Target, the cytosolic fatty-acid binding proteins domain-containing protein of Didymodactylos carnosus: MASSRDSEVEKLKGTWDYIDGENFDDFMKELVEFNETRADGAEVKGTITFSNGRWVHKAVDKDGKVAMVERYIDEKGQQQVVMTCGKVTAKRWYKRV

Starting antibody Fv, with heavy and light chains each numbered sequentially: VH: QVQLKQSGAELMKPGASVKISCKATGYTFTNYYMEWVKQRPGHGLEWIGEINPRRGRTNYNEKFKGKATLTADTSSNTAYMQLSSLTSEDSAVYYCAREEIDPDNPFQYGGLYFWGQGTSVTVSS VL: DIQLTQSPASLSASVGETVTITCRASGNEDLSIAWYQQKQGKSPQLLVYNIDSLADGVPSRFSGSGSGTQYSLKINSLQPEDFGNYYCQHRDFSSITFGGGTKLELK

Predicted structure:
Amino acid sequence: MASSRDSEVEKLKGTWDYIDGENFDDFMKELVEFNETRADGAEVKGTITFSNGRWVHKAVDKDGKVAMVERYIDEKGQQQVVMTCGKVTAKRWYKRV
Amino acid sequence: QVQLKQSGAELMKPGASVKISCKATGYTFTNYYMEWVKQRPGHGLEWIGEINPRRGRTNYNEKFKGKATLTADTSSNTAYMQLSSLTSEDSAVYYCAREEIDPDNPFQYGGLYFWGQGTSVTVSS
Amino acid sequence: DIQLTQSPASLSASVGETVTITCRASGNEDLSIAWYQQKQGKSPQLLVYNIDSLADGVPSRFSGSGSGTQYSLKINSLQPEDFGNYYCQHRDFSSITFGGGTKLELK
């Protein structure tokens, strides 16, 4: 277990219902190419950090392409999930149940 | 809803070839790998291989190289598996399944959540 | 090139019991382990992925655990609908390997 914990990380836990998202198909298009490039095991190079209310998981493939997931609670109390692969960004957001 | 619908049961003679289809609906076909799995009675599950439908690239279990050929037709959103030189050992149920990527954690394998209904191939002895 | 050995090959248990099925890997690197249930005449159903993540729709009485070369599926408070075959699975970027299976019979 390498990630640190604090009270703000605990806010991301629990049960969340999907509300909506955008640009997910374009993200998946990039991700499937990222995963094909990771066939040599590059996935194990991912890191998780937490600061300023954001949980961030980042990985880099053998060609230097970055994939990243960020999670945080917005001002409405919704969990925002921002996913980036290369230059493509997608979002999904959830409400606590 | 994601659905994988496979072609119907096949009765085949030894030495023949068969082509099984797996039609995908409810998602963008080219954004996900398609997996193929064999199940003989009493032998559990065996992974045959996978295909990236957009690029056509395949990975095969070494045991099935030369036996199975995976293809995909993006105009009909259909994956295919051809089995050649059939023997009684090829009598089995064959499944297609979509590899999952957790939509909220792309760094985790999501397992095989969506499966086709299976296609029974019987090779007469 | 990881091989998976499941144990036991079969077991019988009563409703309400807790059972554990194990999956041993031939390697000792971090593994992506999934578990499947398959009932007679049906497609496999995903139970657990990435060692301990419960798939959508799976009852919380199922749980996965493990590290290194040893992985387990635990079923608390066994129900009549839980009998069938169980398979572990390892996935890396280029291949999938299944364990040999465990048959769970209810008394």

All structures and all gains or losses in binding were computed predictions, and none was checked by experiment.

## Design 1

Heavy p.Asp104Lys/p.Phe107Ser scored far below the starting design, the initial running best. In CDR-H3, Asp104 had hydrogen-bonded to target Tyr94 and, through its backbone, to Arg71, while Phe107 had packed against target His57, Ala59, Ala67, Met68 and Val69. No reliable complex was predicted after the edits. Reversing the charge and removing a ring from a largely nonpolar strand surface were both plausible causes.

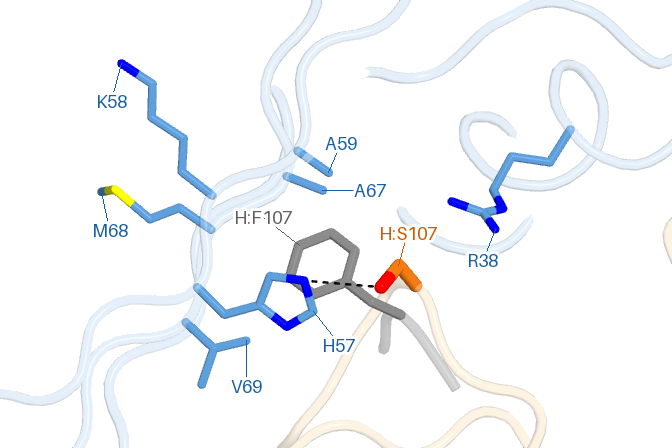
Heavy p.Phe107Ser near target His57, Ala59 and Val69, with the old side chain gray, the new one orange and target residues blue. The close-ups each come from a single predicted structure, whose polar contacts are dashed; some don't hold up in repeat predictions, and the text doesn't count them.

## Design 2

Heavy p.Tyr32Val/p.Arg54Lys/p.Arg57Asn/p.Pro106Phe also scored far below the running best. Tyr32 in CDR-H1 had rested on target Met28, the CDR-H2 arginines had formed salt bridges with target Glu33 and Glu36, and Pro106 in CDR-H3 had contacted target Phe27 and Val69. With all three loops altered and no dependable pose, the loss could not be assigned to one edit.

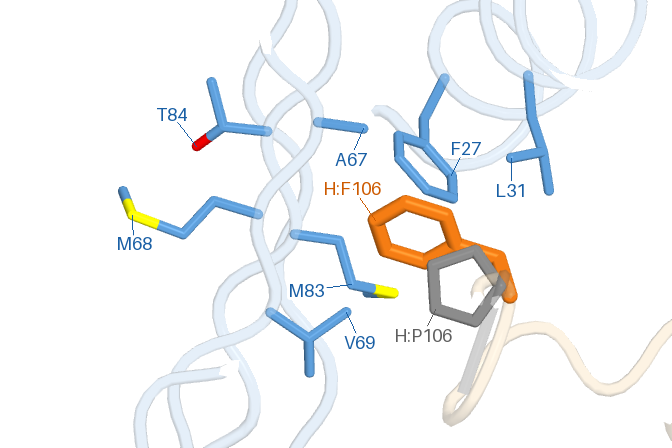
Heavy p.Pro106Phe with target Phe27, Val69 and Met83.

## Design 3

Heavy p.Pro106Gln scored below the running best. Glutamine lay against target His57, giving up proline's contacts with Phe27 and Val69, and a new contact between heavy Tyr33 and target Glu36 did not compensate. A compact, nonpolar ring that also restrains the loop probably suited this hydrophobic site better than a flexible amide.

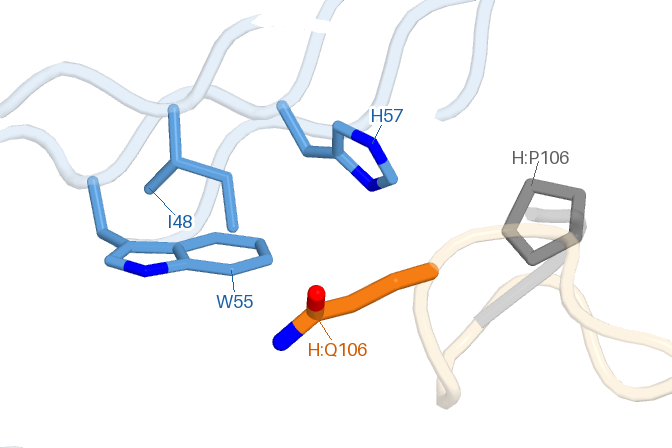
Heavy p.Pro106Gln with target Ile48, Trp55 and His57, the old binder overlaid on the new pose.

## Design 4

Heavy p.Arg55Gly scored about level with the running best and was not kept. Glycine lost arginine's packing and salt bridge with target Glu33. The salt bridges from heavy Arg54 and Arg57 also disappeared, while heavy Tyr33 gained contact with target Glu36. These charge pairs apparently contributed little overall, as is common where water competes for charged groups.

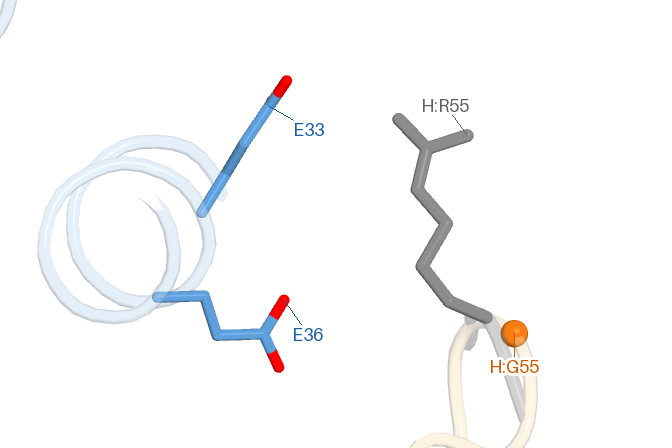
Heavy p.Arg55Gly beside target Glu33 and Glu36.

## Design 5

With heavy p.Tyr32Trp/p.Arg55Tyr, the design roughly tied the running best, which stayed in place. Trp32 preserved the aromatic packing on target Met28, and Tyr55 exchanged the Glu33 salt bridge for packing on target Glu36. Heavy Asn31 and Asn105 gained hydrogen bonds to target Asp25 and His57, respectively, but heavy Tyr33 left target Val32. Again, heavy position 55 appeared not to need a charge.

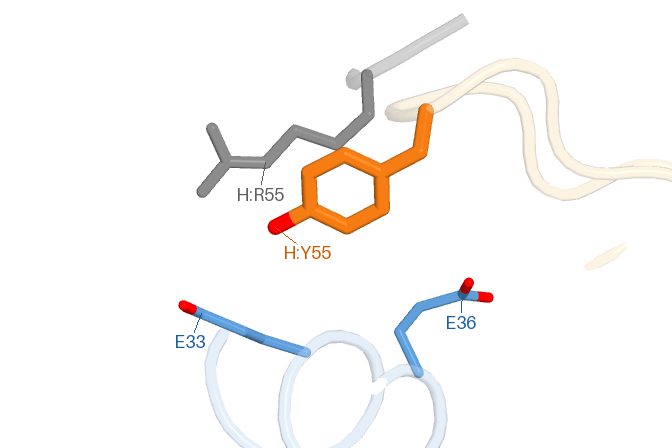
Heavy p.Arg55Tyr beside target Glu33 and Glu36.

## Design 6

Heavy p.Tyr32Pro scored far below the running best. The tyrosine had packed on target Met28, and its replacement left no credible pose. Proline lacks both an aromatic face and a backbone amide hydrogen, so it may have removed that packing and distorted CDR-H1 as well.

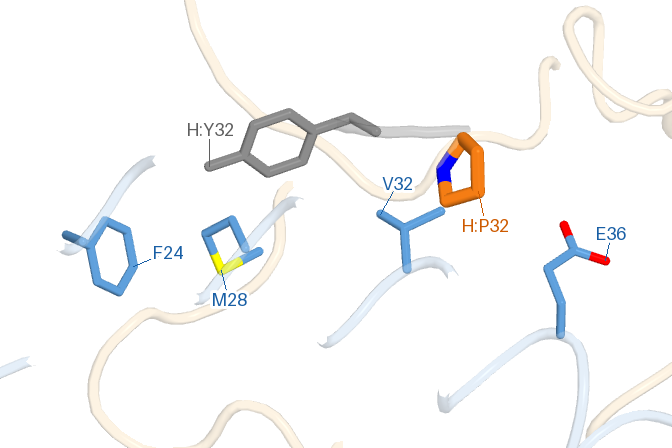
Heavy p.Tyr32Pro with target Phe24, Met28 and Val32.

## Design 7

Heavy p.Arg57Lys/p.Phe107Ile scored far above the running best and replaced it. Lys57 still packed on target Glu36, whose salt bridge passed to heavy Arg55. Ile107 retained target His57 and Ala67 and reached Leu31, but no longer touched Ala59, Met68 or Val69.

Nearby, heavy Asn105 gained a hydrogen bond to target His57 and heavy Pro106 reached target Met83, although heavy Asp104 lost its backbone bond to target Arg71. The smaller, branched side chain may have let CDR-H3 settle more closely, but the two edits were not tested separately.

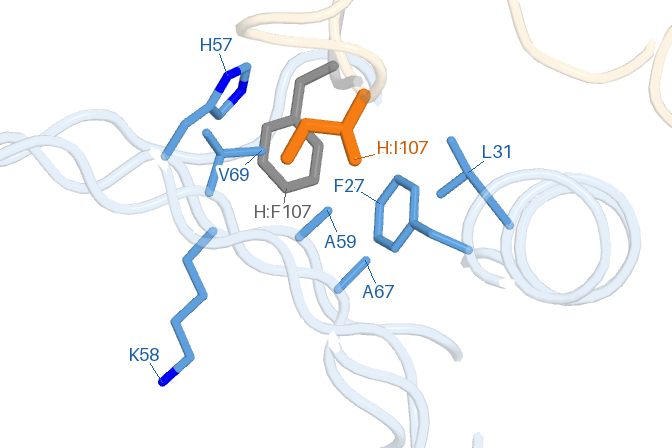
Heavy p.Phe107Ile with target Leu31, His57, Ala67 and Val69.

## Design 8

Heavy p.Asn31Arg with light p.Asp30Met fell far below the running best. Heavy Arg31 formed a salt bridge with target Asp25 and still touched Lys29, but lost asparagine's backbone hydrogen bond to Asp25 and its packing on Met28. Heavy Thr28, Tyr32 and Tyr33 also lost contacts, suggesting that the long side chain unsettled CDR-H1. In CDR-L1, Asp30 had paired with target Lys45, whereas the uncharged methionine found no lasting partner. Either change could have been costly.

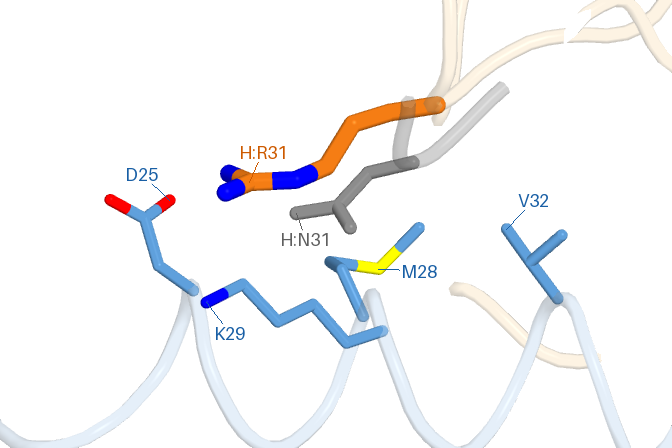
Heavy p.Asn31Arg with target Asp25, Met28 and Lys29.

## Design 9

Heavy p.Ile107Pro scored far below the running best. Isoleucine had packed against target Leu31, His57 and Ala67, and with proline the complex could not be placed reliably. Although nonpolar, proline probably reached too little of this surface or forced an unsuitable bend directly after heavy Pro106.

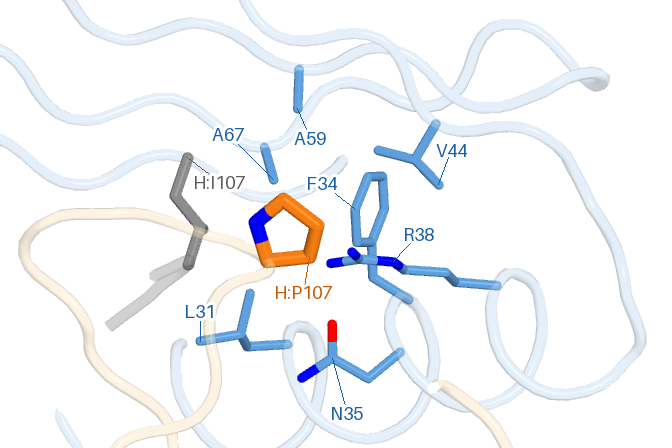
Heavy p.Ile107Pro with target Leu31, Ala59 and Ala67.

## Design 10

The design carrying heavy p.Pro103Trp/p.Ile107Leu scored below the running best. Trp103 kept proline's contacts with target Phe24 and Arg92 and added a backbone hydrogen bond to Arg71, while Leu107 traded target Leu31 for Val69. Heavy Asp104 regained its backbone bond to target Arg71 but lost its salt bridge with Arg92 and its packing and hydrogen bond with Tyr94. The added backbone bonds apparently did not offset the disturbed aspartate.

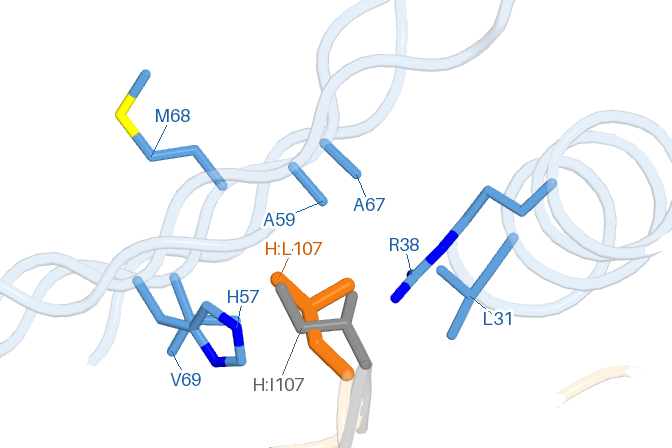
Heavy p.Ile107Leu with target Leu31, His57, Ala67 and Val69.

## Design 11

Heavy p.Ile107Phe/p.Gln108Pro scored far below the running best. Phe107 touched the same target residues as isoleucine, and Pro108 lost only glutamine's marginal contact with target His57. Elsewhere in the loop, however, Asp104 lost its salt bridge with target Arg92 and Pro106 left target Met83. The restored ring, the new backbone restraint or both may have displaced these neighbors.

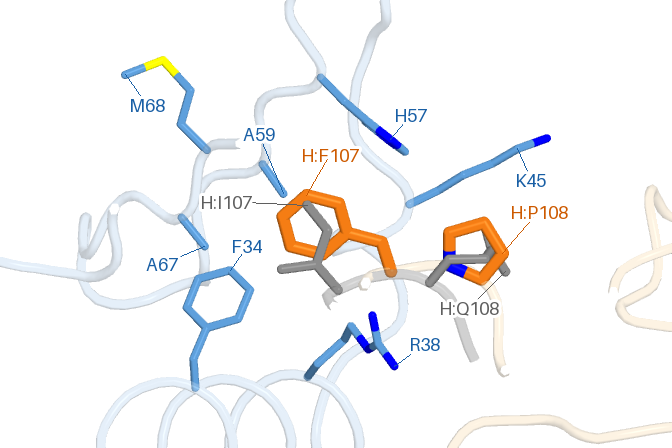
Heavy p.Ile107Phe/p.Gln108Pro with target His57, Ala59 and Ala67.

## Design 12

Heavy p.Tyr32Val/p.Ile101Ser/p.Gln108Phe with light p.Leu31Asn scored far below the running best. Heavy Tyr32 and Ile101 had both packed on target Met28, whereas heavy Gln108 had only grazed target His57 and light Leu31 had no regular partner. No trustworthy pose emerged. Shrinking both side chains around the methionine was a plausible, though unisolated, cause.

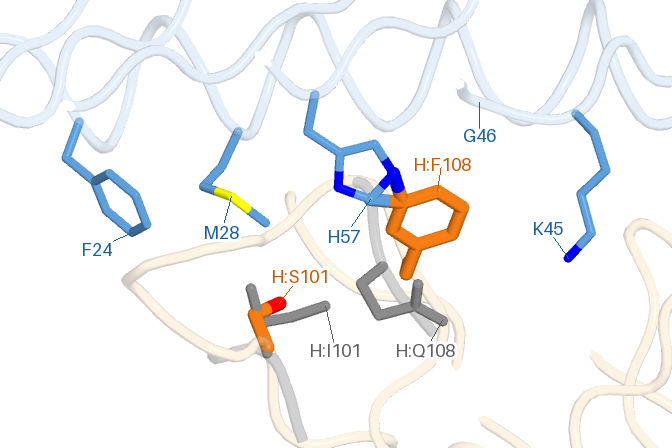
Heavy p.Ile101Ser/p.Gln108Phe with target Phe24, Met28 and His57.

## Design 13

Combining heavy p.Pro106Trp and light p.Asn50Tyr gave a design that scored far below the running best. Pro106 had nestled among target Phe24, Phe27, Val69 and Met83, while Asn50 in CDR-L2 had made no persistent contact. The predicted placement became unreliable, perhaps because tryptophan overfilled the proline's site, although an effect of the light-chain edit could not be excluded.

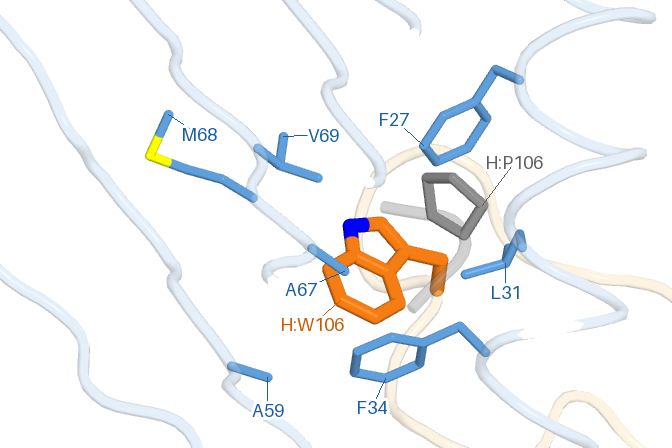
Heavy p.Pro106Trp with target Phe27, Leu31 and Val69.

## Design 14

Light p.Ser32Val scored above the running best and was carried forward. Serine at this CDR-L1 position had not engaged the target, but valine packed on target Val44 and Lys45. Heavy Ile107 also gained a backbone hydrogen bond to target Arg38. The new packing, plausibly involving the nonpolar stem of the lysine, seemed to outweigh a close approach between the like charges of light Asp92 and target Asp40.

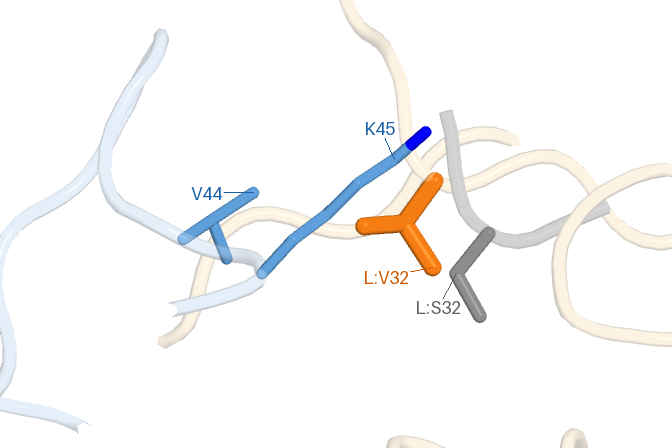
Light p.Ser32Val beside target Val44 and Lys45.

## Design 15

Heavy p.Lys57Arg/p.Ile101Val with light p.Val32Tyr/p.Arg91Tyr scored above the running best and succeeded it. Heavy Arg57 and Val101 maintained the packing on target Glu36 and Met28, respectively. Light Tyr32 lay against target Lys45 but no longer touched Val44, and light Tyr91 lost arginine's faint contact with Val44.

Target Lys45 gained packing and a salt bridge from light Asp30 and a hydrogen bond from light Asn50, and light Asp92 moved away from target Asp40. Better enclosure of the lysine and relief of repulsion could explain the gain, though no single edit could be credited.

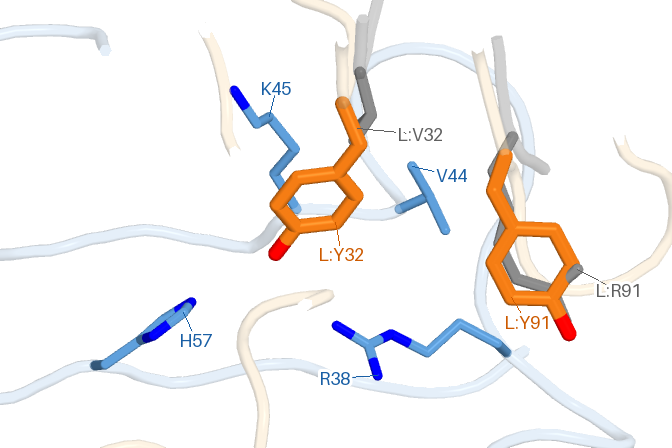
Light p.Val32Tyr/p.Arg91Tyr with target Arg38, Val44 and Lys45.

## Design 16

Heavy p.Ile107Val with light p.Tyr32Trp scored far below the running best. Val107 retained all of isoleucine's target partners, so its contacts did not explain the drop. Light Trp32 only brushed target Lys45, which also lost its salt bridge with light Asp30 and its hydrogen bond with light Asn50. The larger ring may have disrupted that arrangement, though looser packing by valine remained possible.

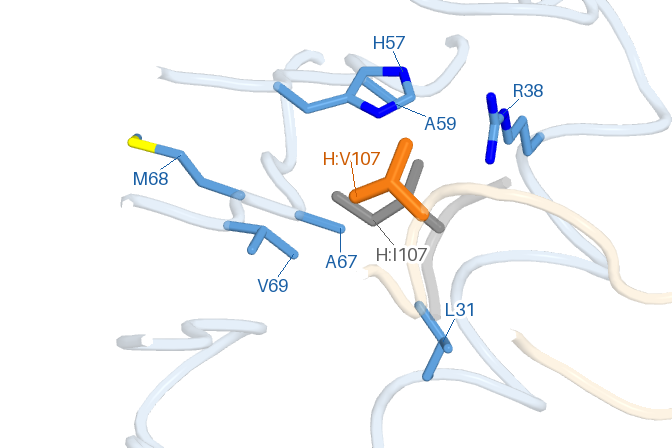
Heavy p.Ile107Val with target Arg38, His57, Ala67 and Val69.

## Design 17

Heavy p.Ile107Asp with light p.Ile51Val came out far below the running best. Asp107 kept the backbone bond to target Arg38 but packed only on Ala59, abandoning His57, Ala67, Met68 and Val69. Light Val51 lost a marginal contact with target Lys45.

The pose shifted, with heavy Pro103 leaving target Phe24 and Arg92, and heavy Asn52 losing its bond to target Glu33. New salt bridges, from heavy Arg57 to target Asp40 and heavy Asp104 to target Arg71, did not compensate. A carboxylate was probably ill-suited to the largely nonpolar site.

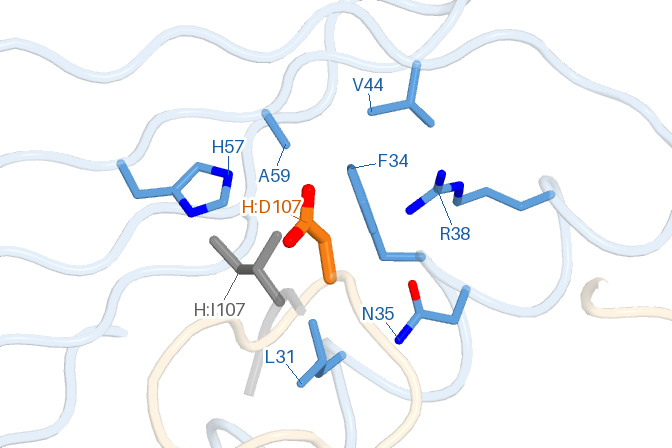
Heavy p.Ile107Asp with target Arg38, His57 and Ala59.

## Design 18

Heavy p.Pro106Ile/p.Ile107Phe with light p.Asp30Leu/p.Tyr32Ser scored far below the running best. Ile106 gained target Leu31 and Val69 but left Phe24, and Phe107 moved toward target Lys58 and Ala59 without the backbone bond to Arg38. Heavy Asp104 again lost its salt bridge with target Arg92. Light Leu30 and Ser32 both disengaged from target Lys45, as did the backbone of light Leu31. Extra hydrophobic bulk in CDR-H3 apparently could not cover these combined losses.

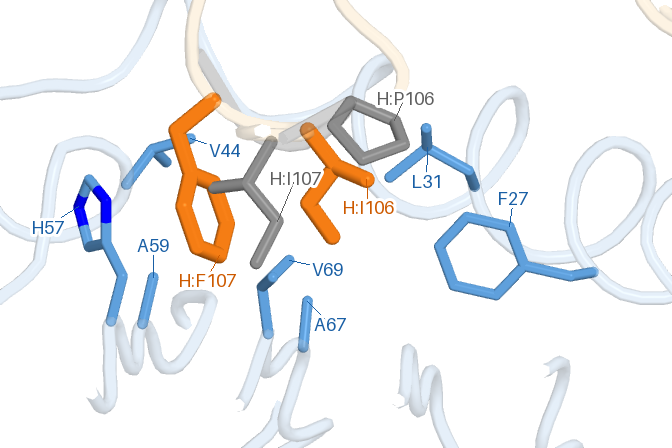
Heavy p.Pro106Ile/p.Ile107Phe with target Phe27, Leu31, His57 and Val69.

## Preferences of the target

Design 15 was the best overall, scoring far above the start with a confidently predicted interface. Its net edits were heavy p.Ile101Val/p.Phe107Ile and light p.Ser32Tyr/p.Arg91Tyr.

Its sequence: VH: QVQLKQSGAELMKPGASVKISCKATGYTFTNYYMEWVKQRPGHGLEWIGEINPRRGRTNYNEKFKGKATLTADTSSNTAYMQLSSLTSEDSAVYYCAREEVDPDNPIQYGGLYFWGQGTSVTVSS VL: DIQLTQSPASLSASVGETVTITCRASGNEDLYIAWYQQKQGKSPQLLVYNIDSLADGVPSRFSGSGSGTQYSLKINSLQPEDFGNYYCQHYDFSSITFGGGTKLELK

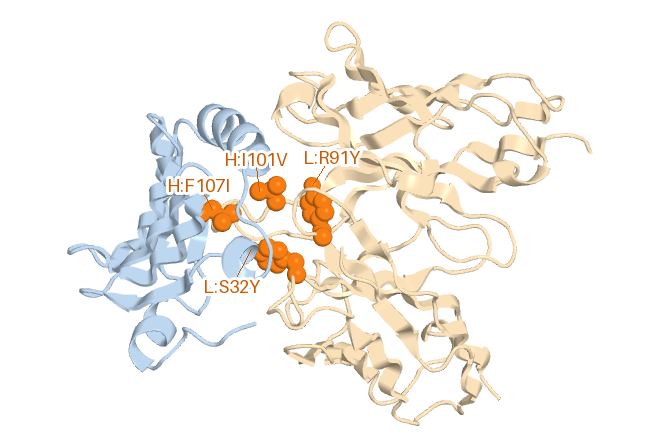
The whole final complex, with the target pale blue, the binder pale orange and side chains that differ from the start as orange spheres.

The predictions favored a closely fitted CDR-H3 between the target's helices and strands. Heavy Pro103 and Pro106 supplied compact rings against target Phe24, with Pro106 also meeting Phe27 and Met83. Heavy Asp104 provided a carboxylate for target Arg92 and Tyr94, and heavy Asn105 a hydrogen bond to target His57. At heavy position 107, the best designs placed isoleucine against target His57 and Ala67, although most alternatives were tried alongside other edits.

Around this loop, the favored arrangement covered target Met28 with an aromatic residue at heavy 32 and a branched hydrophobic one at heavy 101, while heavy Asn31 bonded to the backbone of target Asp25. Target Lys45 was best served by packing from light 32, with tyrosine there supported by light Asp30 and Asn50. The CDR-H2 salt bridges appeared more dispensable, particularly at heavy 55.

The predictions argued against proline at heavy 32 or 107 and glutamine at heavy 106. Less directly, they disfavored bulky residues at heavy 103 and 106, polar residues at heavy 107, and edits that added a new contact while breaking the networks around heavy Asp104 or target Lys45.